Researcher: The target is a glutaredoxin domain-containing protein from Geminigeraceae.

Target sequence: MLPTIRMALKSDLGFVPSGFGLAKFDFSSRVPSMALRSSKKSGLLACQASAEDLAQKMIKSNKVMVFSKSYCPFCNKAKSTLDGLGVKYEAMELDKRADGSDIQDYMLSLTGARSVPRVFVGGKFVGGGDDVVAKAKSGELQAMLKQAGAM

Starting minibinder sequence: SPLSPEDLYLVYQAVDMLESLLDEKGISKDDDFYDEAFDEFAENPESVKDQDGFTKLLSDLLKENDIDIDEDVIKENVKSFVDWWKKNNGQ

Modeller: Every structure and binding effect here is predicted by computation, not measured.

Researcher: E76, in binder helix 5, rests against target P73. Is the E76A candidate predicted to bind less or more avidly than the parent sequence, meaning the best design so far?

Modeller: Less avidly, so E76 stays. The candidate has no reliable placement on the target. Alanine removes both reach and charge, and either may matter beside P73.

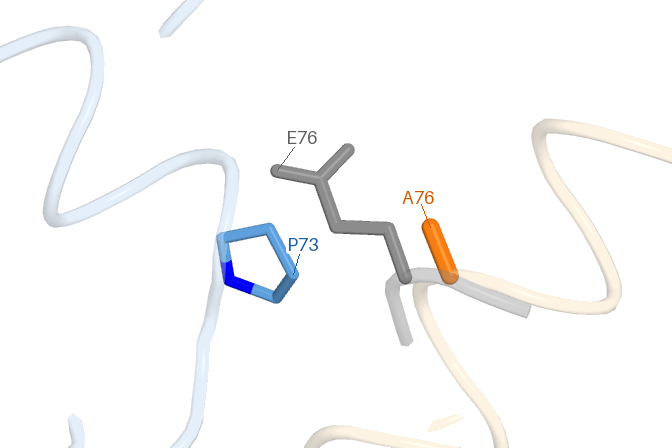
E76A beside target P73, with the old side chain gray, the new one orange and target residues blue. Each close-up shows one of several predicted models, with close polar atoms joined by dashes; a bond that most other predictions lack is treated as absent in the text.

Researcher: P5, in binder helix 1, touches target L22 and F27. Is the binder expected to bind better with P5K?

Modeller: No, about the same, and P5 stays. The binder shifts, lysine meets target V16, and binder Y12 loses target K10. The original proline contacts seem replaceable.

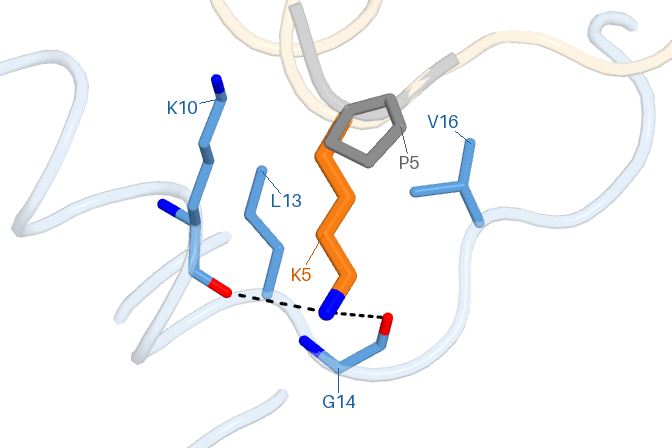
P5K with target K10, L13, G14 and V16, the old binder overlaid on the new pose.

Researcher: Is predicted binding impaired by E76V, which replaces the binder glutamate lying against target P73?

Modeller: Yes, impaired, and no convincing complex emerges, so the change is dropped. Valine might seem a good partner for a proline ring, but it is short, uncharged and poorly suited to helices, any of which could contribute.

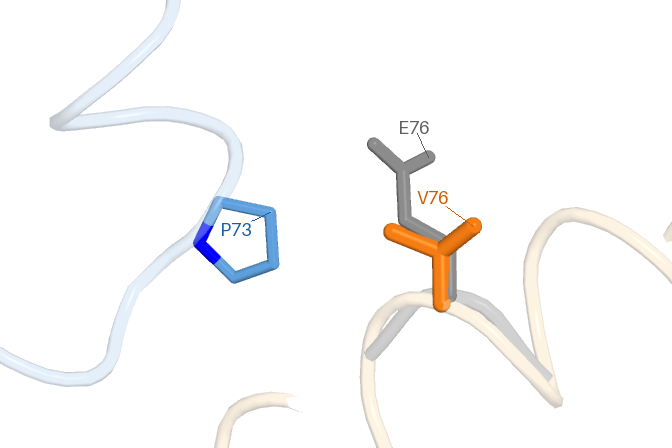
E76V beside target P73.

Researcher: V73, in binder helix 5, only grazes target F74. Does V73I leave modelled binding intact?

Modeller: Yes, essentially untouched, and valine stays. Isoleucine finds no lasting contact, the pose moves, and binder E19 loses its salt bridge to target R6. The extra carbon apparently adds no useful packing.

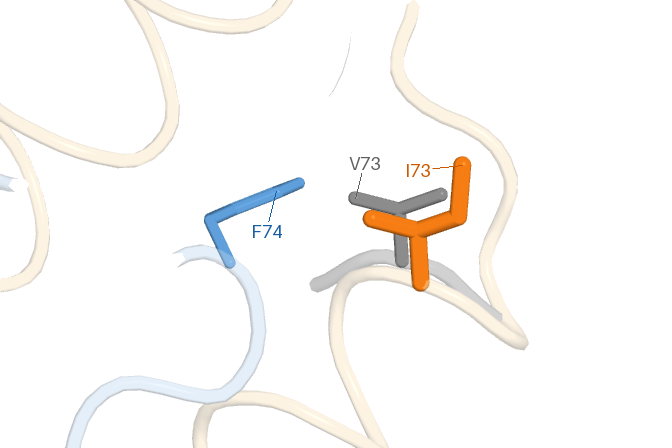
V73I near target F74.

Researcher: E19, in binder helix 1, forms salt bridges with target R6 and R114 and also lies against R114. Is predicted binding gained or reduced with E19I?

Modeller: Greatly reduced, with no dependable pose, so E19 stays. Isoleucine cannot pair with arginine, and it probably leaves this positive patch short of a partner.

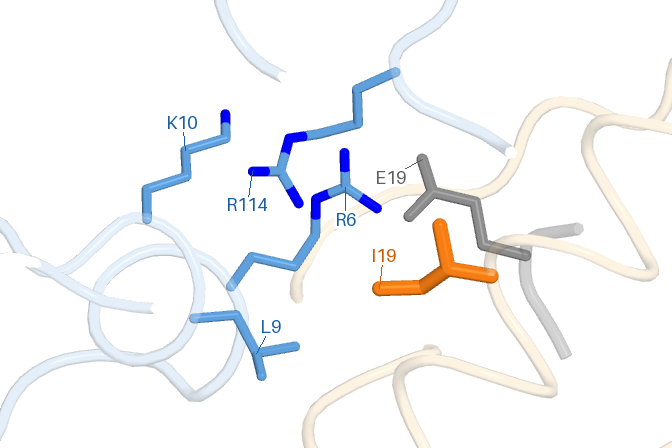
E19I with target R6, L9, K10 and R114.

Researcher: Back at binder P5, against target L22 and F27, is the P5A candidate computed to bind less or more avidly?

Modeller: About equally avidly, so it is not kept. Alanine retains L22 in a shifted pose. Binder E24 gains packing against target G129, while binder Q13 and W84 lose hydrogen bonds to the target's Y71 backbone and S70, respectively. Proline again looks dispensable.

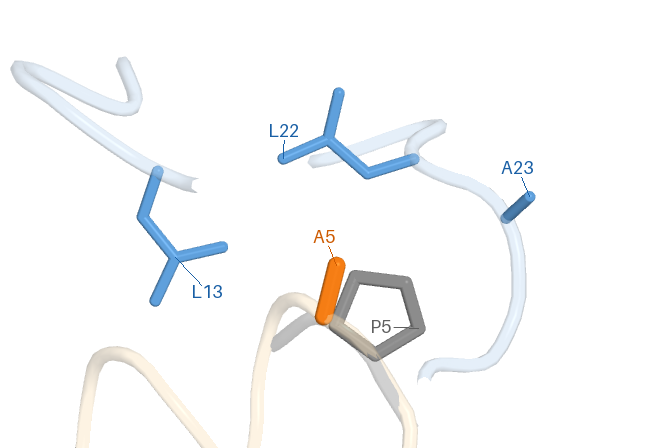
P5A with target L13, L22 and A23, the old binder overlaid on the new pose.

Researcher: Y34, in binder helix 2, leans on target R6. Is the binder predicted to bind better with Y34F?

Modeller: No, about the same, and Y34 stays. Phenylalanine only brushes R6, binder D23 gains a salt bridge to target R118, and binder P5 loses target L22. The tyrosine hydroxyl seems to matter little overall.

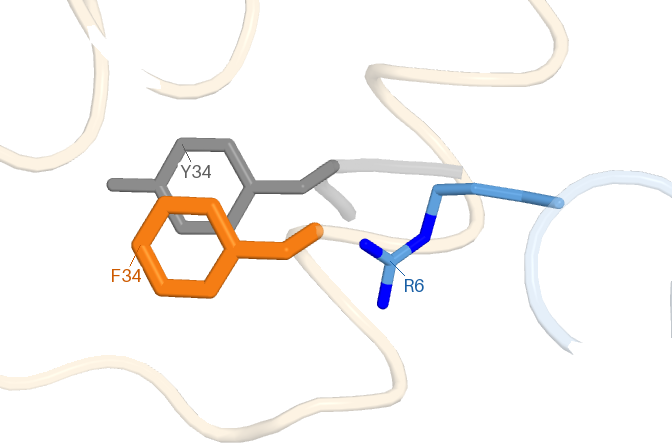
Y34F beside target R6.

Researcher: F38, also in binder helix 2, contacts target L9. Is modelled binding impaired by F38H?

Modeller: Not at all; it's enhanced, and F38H enters the parent sequence. Histidine has no persistent target contact. The pose shifts, and binder P5, L8 and Y12 lose target L22, L9 and K10, respectively. Those losses don't explain the gain, though they suggest these contacts near the target's N-terminus are expendable.

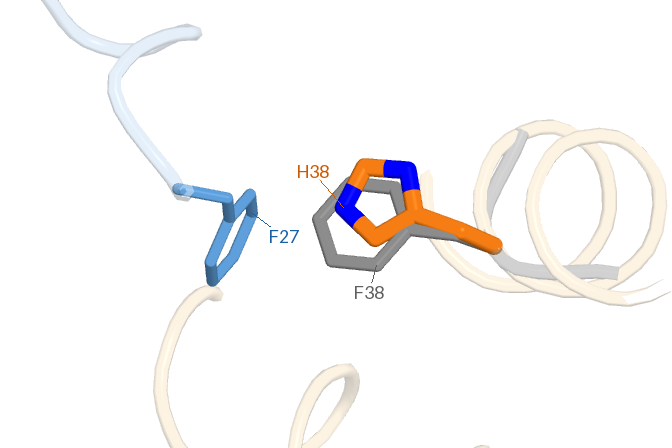
F38H with target F27, the old binder overlaid on the new pose.

Researcher: P2 sits in a binder loop, without a regular partner on the target. Does P2Q leave predicted binding intact?

Modeller: Yes, essentially untouched, so P2 remains. The pose moves, but glutamine finds no partner either, as would suit a position outside the interface.

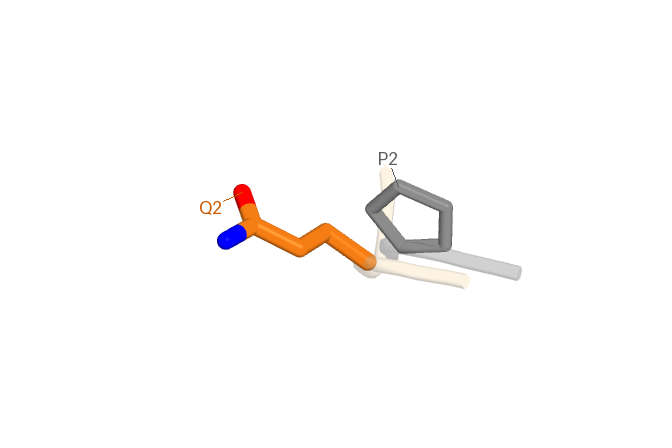
P2Q, the old binder overlaid on the new pose, with no target residue close enough to draw.

Researcher: In binder helix 1, L8 now touches target F27, and M17 lies against target Y71. Is computed binding gained or reduced with L8V+M17R?

Modeller: Sharply reduced, and neither change is kept. The binder cannot be placed reliably. Arginine may force a charge into the space where methionine fits against the aromatic ring, but the shorter side chain at position 8 could also contribute.

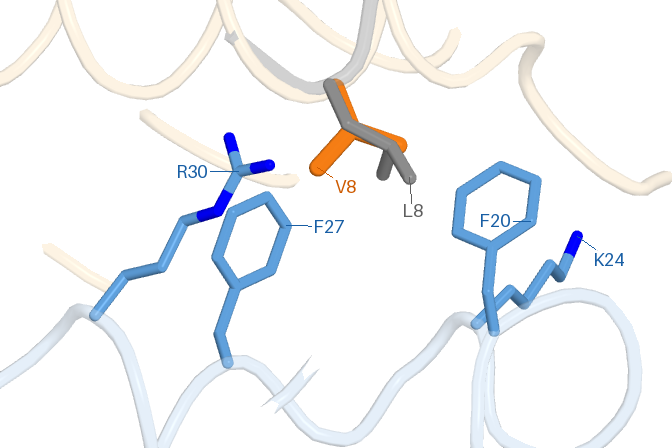
L8V with target F20, K24, F27 and R30, the candidate overlaid on the earlier pose.

Researcher: E76Y replaces the binder glutamate touching target P73 with an aromatic residue. Is this candidate expected to bind less or more avidly than the parent sequence?

Modeller: Less avidly, so it is set aside. Tyrosine still meets P73 in a shifted pose, and binder W84 gains a hydrogen bond to target S70, so the contacts don't account for the decline. Taken with alanine and valine, this suggests glutamate offers something beyond packing, perhaps its charge.

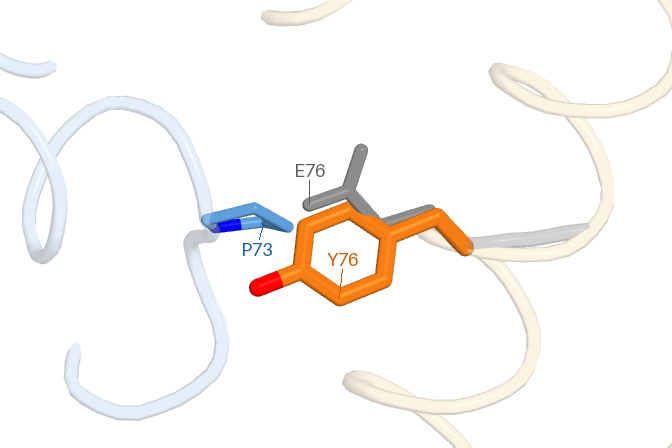
E76Y beside target P73, the old binder overlaid on the new pose.

Researcher: E24, in binder helix 1, touches target F74 and hydrogen-bonds to the backbone of target G129 and D130, close to D130's own negative charge. Binder E76 still meets target P73. Is predicted binding better with E24N+E76D?

Modeller: No, far worse, with no trustworthy pose, and both glutamates stay. Each side chain gets shorter, and asparagine may fail to reach those backbone groups. The two effects cannot be separated here.

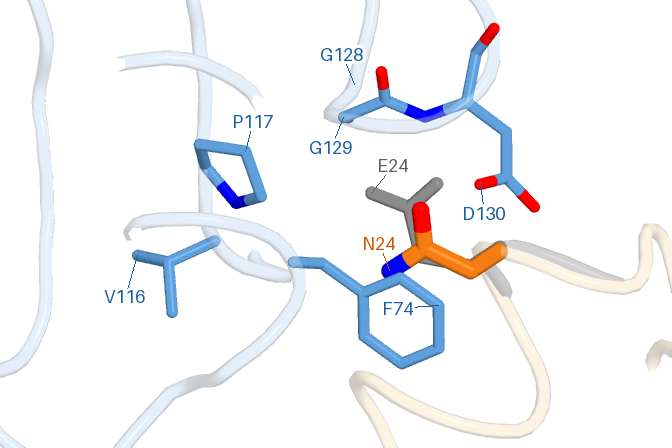
E24N with target F74, V116, P117 and G128 to D130, the candidate overlaid on the earlier pose.

Researcher: E24K+D31E reverses that binder charge beside target G129 and D130 and lengthens D31 in binder helix 2, which now lacks a stable target contact. Is modelled binding impaired?

Modeller: Yes, severely, and the pair is discarded. No clear binding arrangement emerges. Lysine might look attractive near D130, but it cannot accept hydrogen bonds from backbone amides as glutamate can. That is a plausible cause, although D31E is not ruled out.

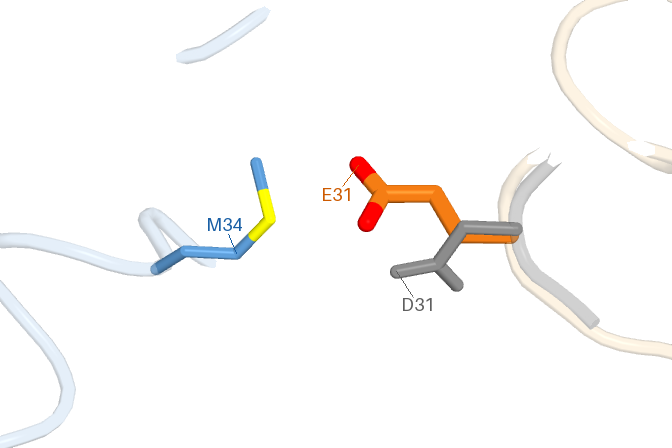
D31E with target M34, the candidate overlaid on the earlier pose.

Researcher: Binder V73 has no consistent target contact in the current parent sequence. Does V73L leave predicted binding intact?

Modeller: Yes, and it improves it, so V73L is carried forward alongside F38H. The pose adjusts and leucine settles against target F74. Leucine branches farther from the backbone than valine or isoleucine, which may suit both the helix and the reach to that ring. The isoleucine candidate lacks F38H, however, so the comparison is imperfect.

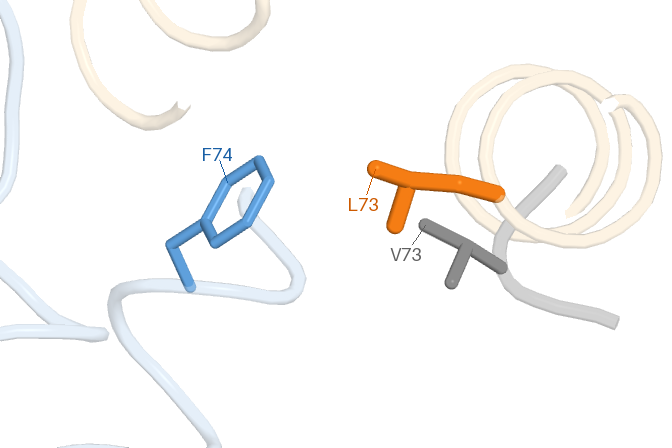
V73L beside target F74.

Researcher: D16, in binder helix 1, forms salt bridges with target K69 and R114 and a hydrogen bond with target Q104. Binder Y34 no longer holds a target contact. Is computed binding gained or reduced with D16L+Y34D?

Modeller: Heavily reduced, with no credible pose, so neither is adopted. Leucine can make none of aspartate's polar interactions, which probably costs a great deal between two positive side chains. Y34D might also disturb the binder's own fold.

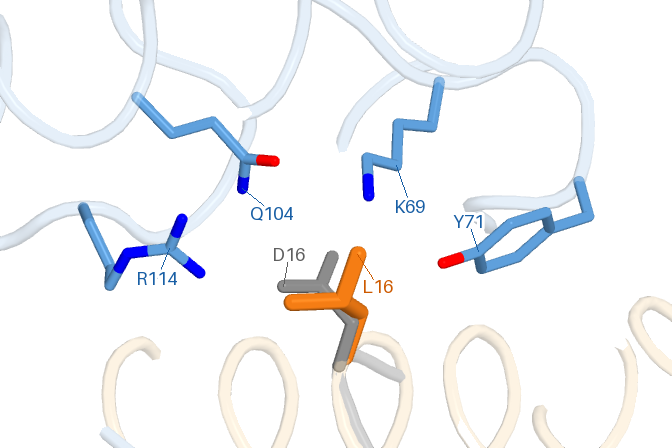
D16L with target K69, Y71, Q104 and R114, the candidate overlaid on the earlier pose.

Researcher: Y9, in binder helix 1, hydrogen-bonds to the backbone of target D95, while N88, in binder helix 5, has no lasting target partner. Is Y9E+N88E predicted to bind less or more avidly?

Modeller: More avidly, and both changes join the parent sequence. The pose shifts, yet neither glutamate engages the target consistently, so direct contacts leave the gain unexplained. Added negative charge might complement the target's basic residues, but neither change can be credited alone.

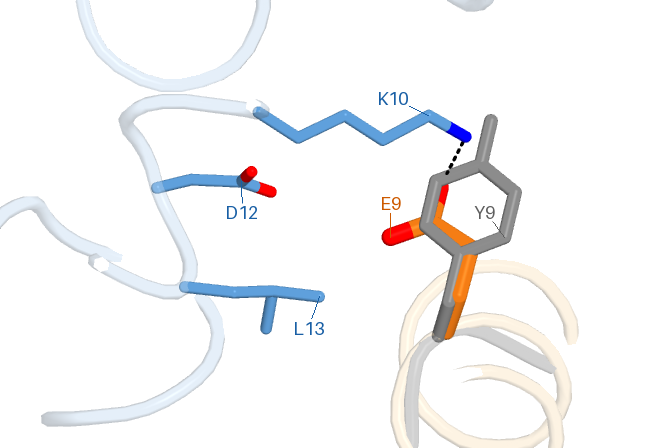
Y9E with target K10, D12 and L13, the old binder overlaid on the new pose.

Researcher: Binder E24 now nestles against target F74, G128 and G129, keeping its hydrogen bonds to the G129 and D130 backbone. Is the binder expected to bind better with E24D?

Modeller: No, much worse, and its placement becomes uncertain, so E24 stays. Aspartate keeps the charge but is one carbon shorter. This points to reach: the carboxylate probably needs glutamate's length to meet the target backbone.

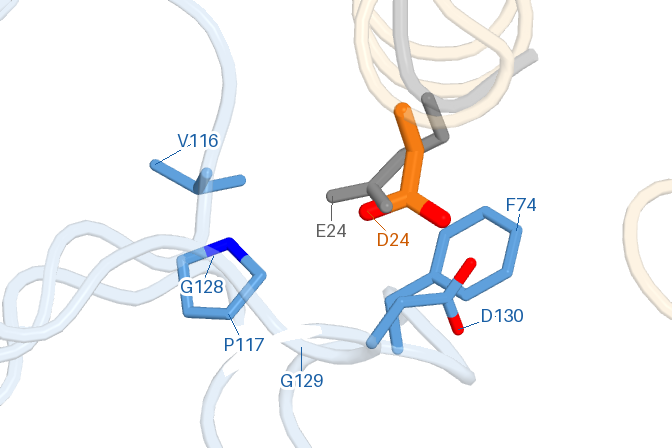
E24D with target F74, V116, P117 and G128 to D130.

Researcher: Binder M17 still lies against target Y71. Is predicted binding impaired by M17H?

Modeller: Yes, badly impaired, and methionine is retained. Histidine meets target P73 instead as the binder shifts. Binder D16 gains a hydrogen bond to Y71 and binder N77 touches target F74, but binder Q13 loses its hydrogen bonds to target K69 and Y71, including the backbone one. Flexible, nonpolar methionine may hold helix 1 in register, which also fits the M17R-containing candidate.

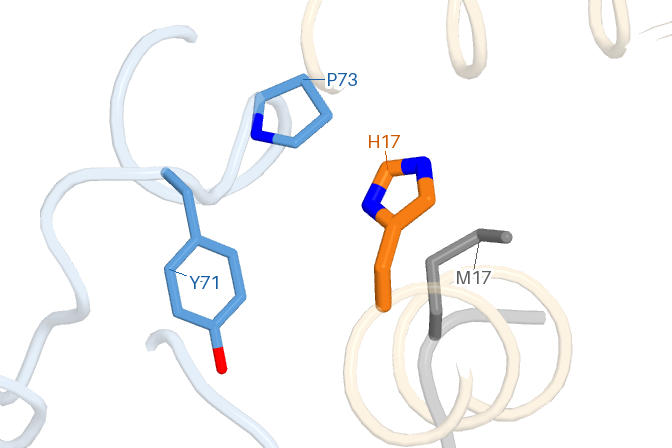
M17H with target Y71 and P73.

Researcher: Which design comes out best overall?

Modeller: The one carrying Y9E+F38H+V73L+N88E. It is predicted to bind far better than the start, with a confidently modelled interface.

Final sequence: SPLSPEDLELVYQAVDMLESLLDEKGISKDDDFYDEAHDEFAENPESVKDQDGFTKLLSDLLKENDIDIDEDLIKENVKSFVDWWKKENGQ

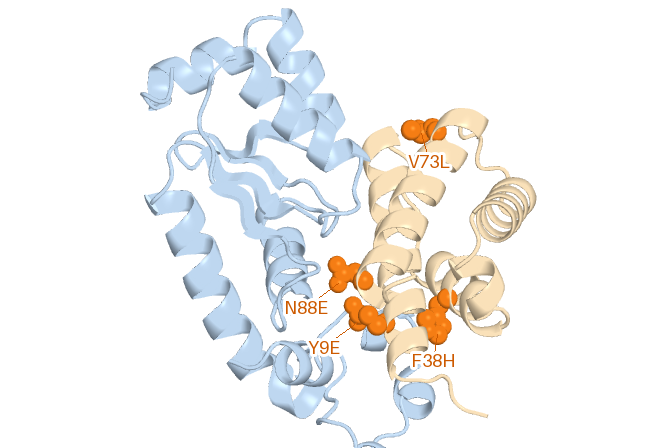
The whole final complex, with the target pale blue, the binder pale orange and side chains that differ from the start as orange spheres.

Researcher: What does this target want from a binder?

Modeller: The predictions favor an interface carried by binder helices 1 and 5. On helix 1, they favor acidic D16 facing target K69 and R114, acidic E19 facing R114, nonpolar M17 against target Y71, and E24 long enough to reach the backbone of target G129 and D130. The case for D16 rests on its contacts and a paired change.

On helix 5, they favor leucine at 73 against target F74 and glutamate at 76 beside target P73. Binder Q13 and S80 supply hydrogen bonds around target Y71, binder F81 and W84 give it aromatic neighbours, and binder L21 meets F74, though no candidate varies these positions.

The predictions also favor binder H38 and the E9 and E88 pair, for unclear reasons, and are indifferent to the changes tried at binder P2 and P5. They argue against shortening E24, replacing the helix 1 interface acids with hydrophobic or positive side chains, putting polar or charged residues at 17, and trading E76 for alanine, valine or tyrosine.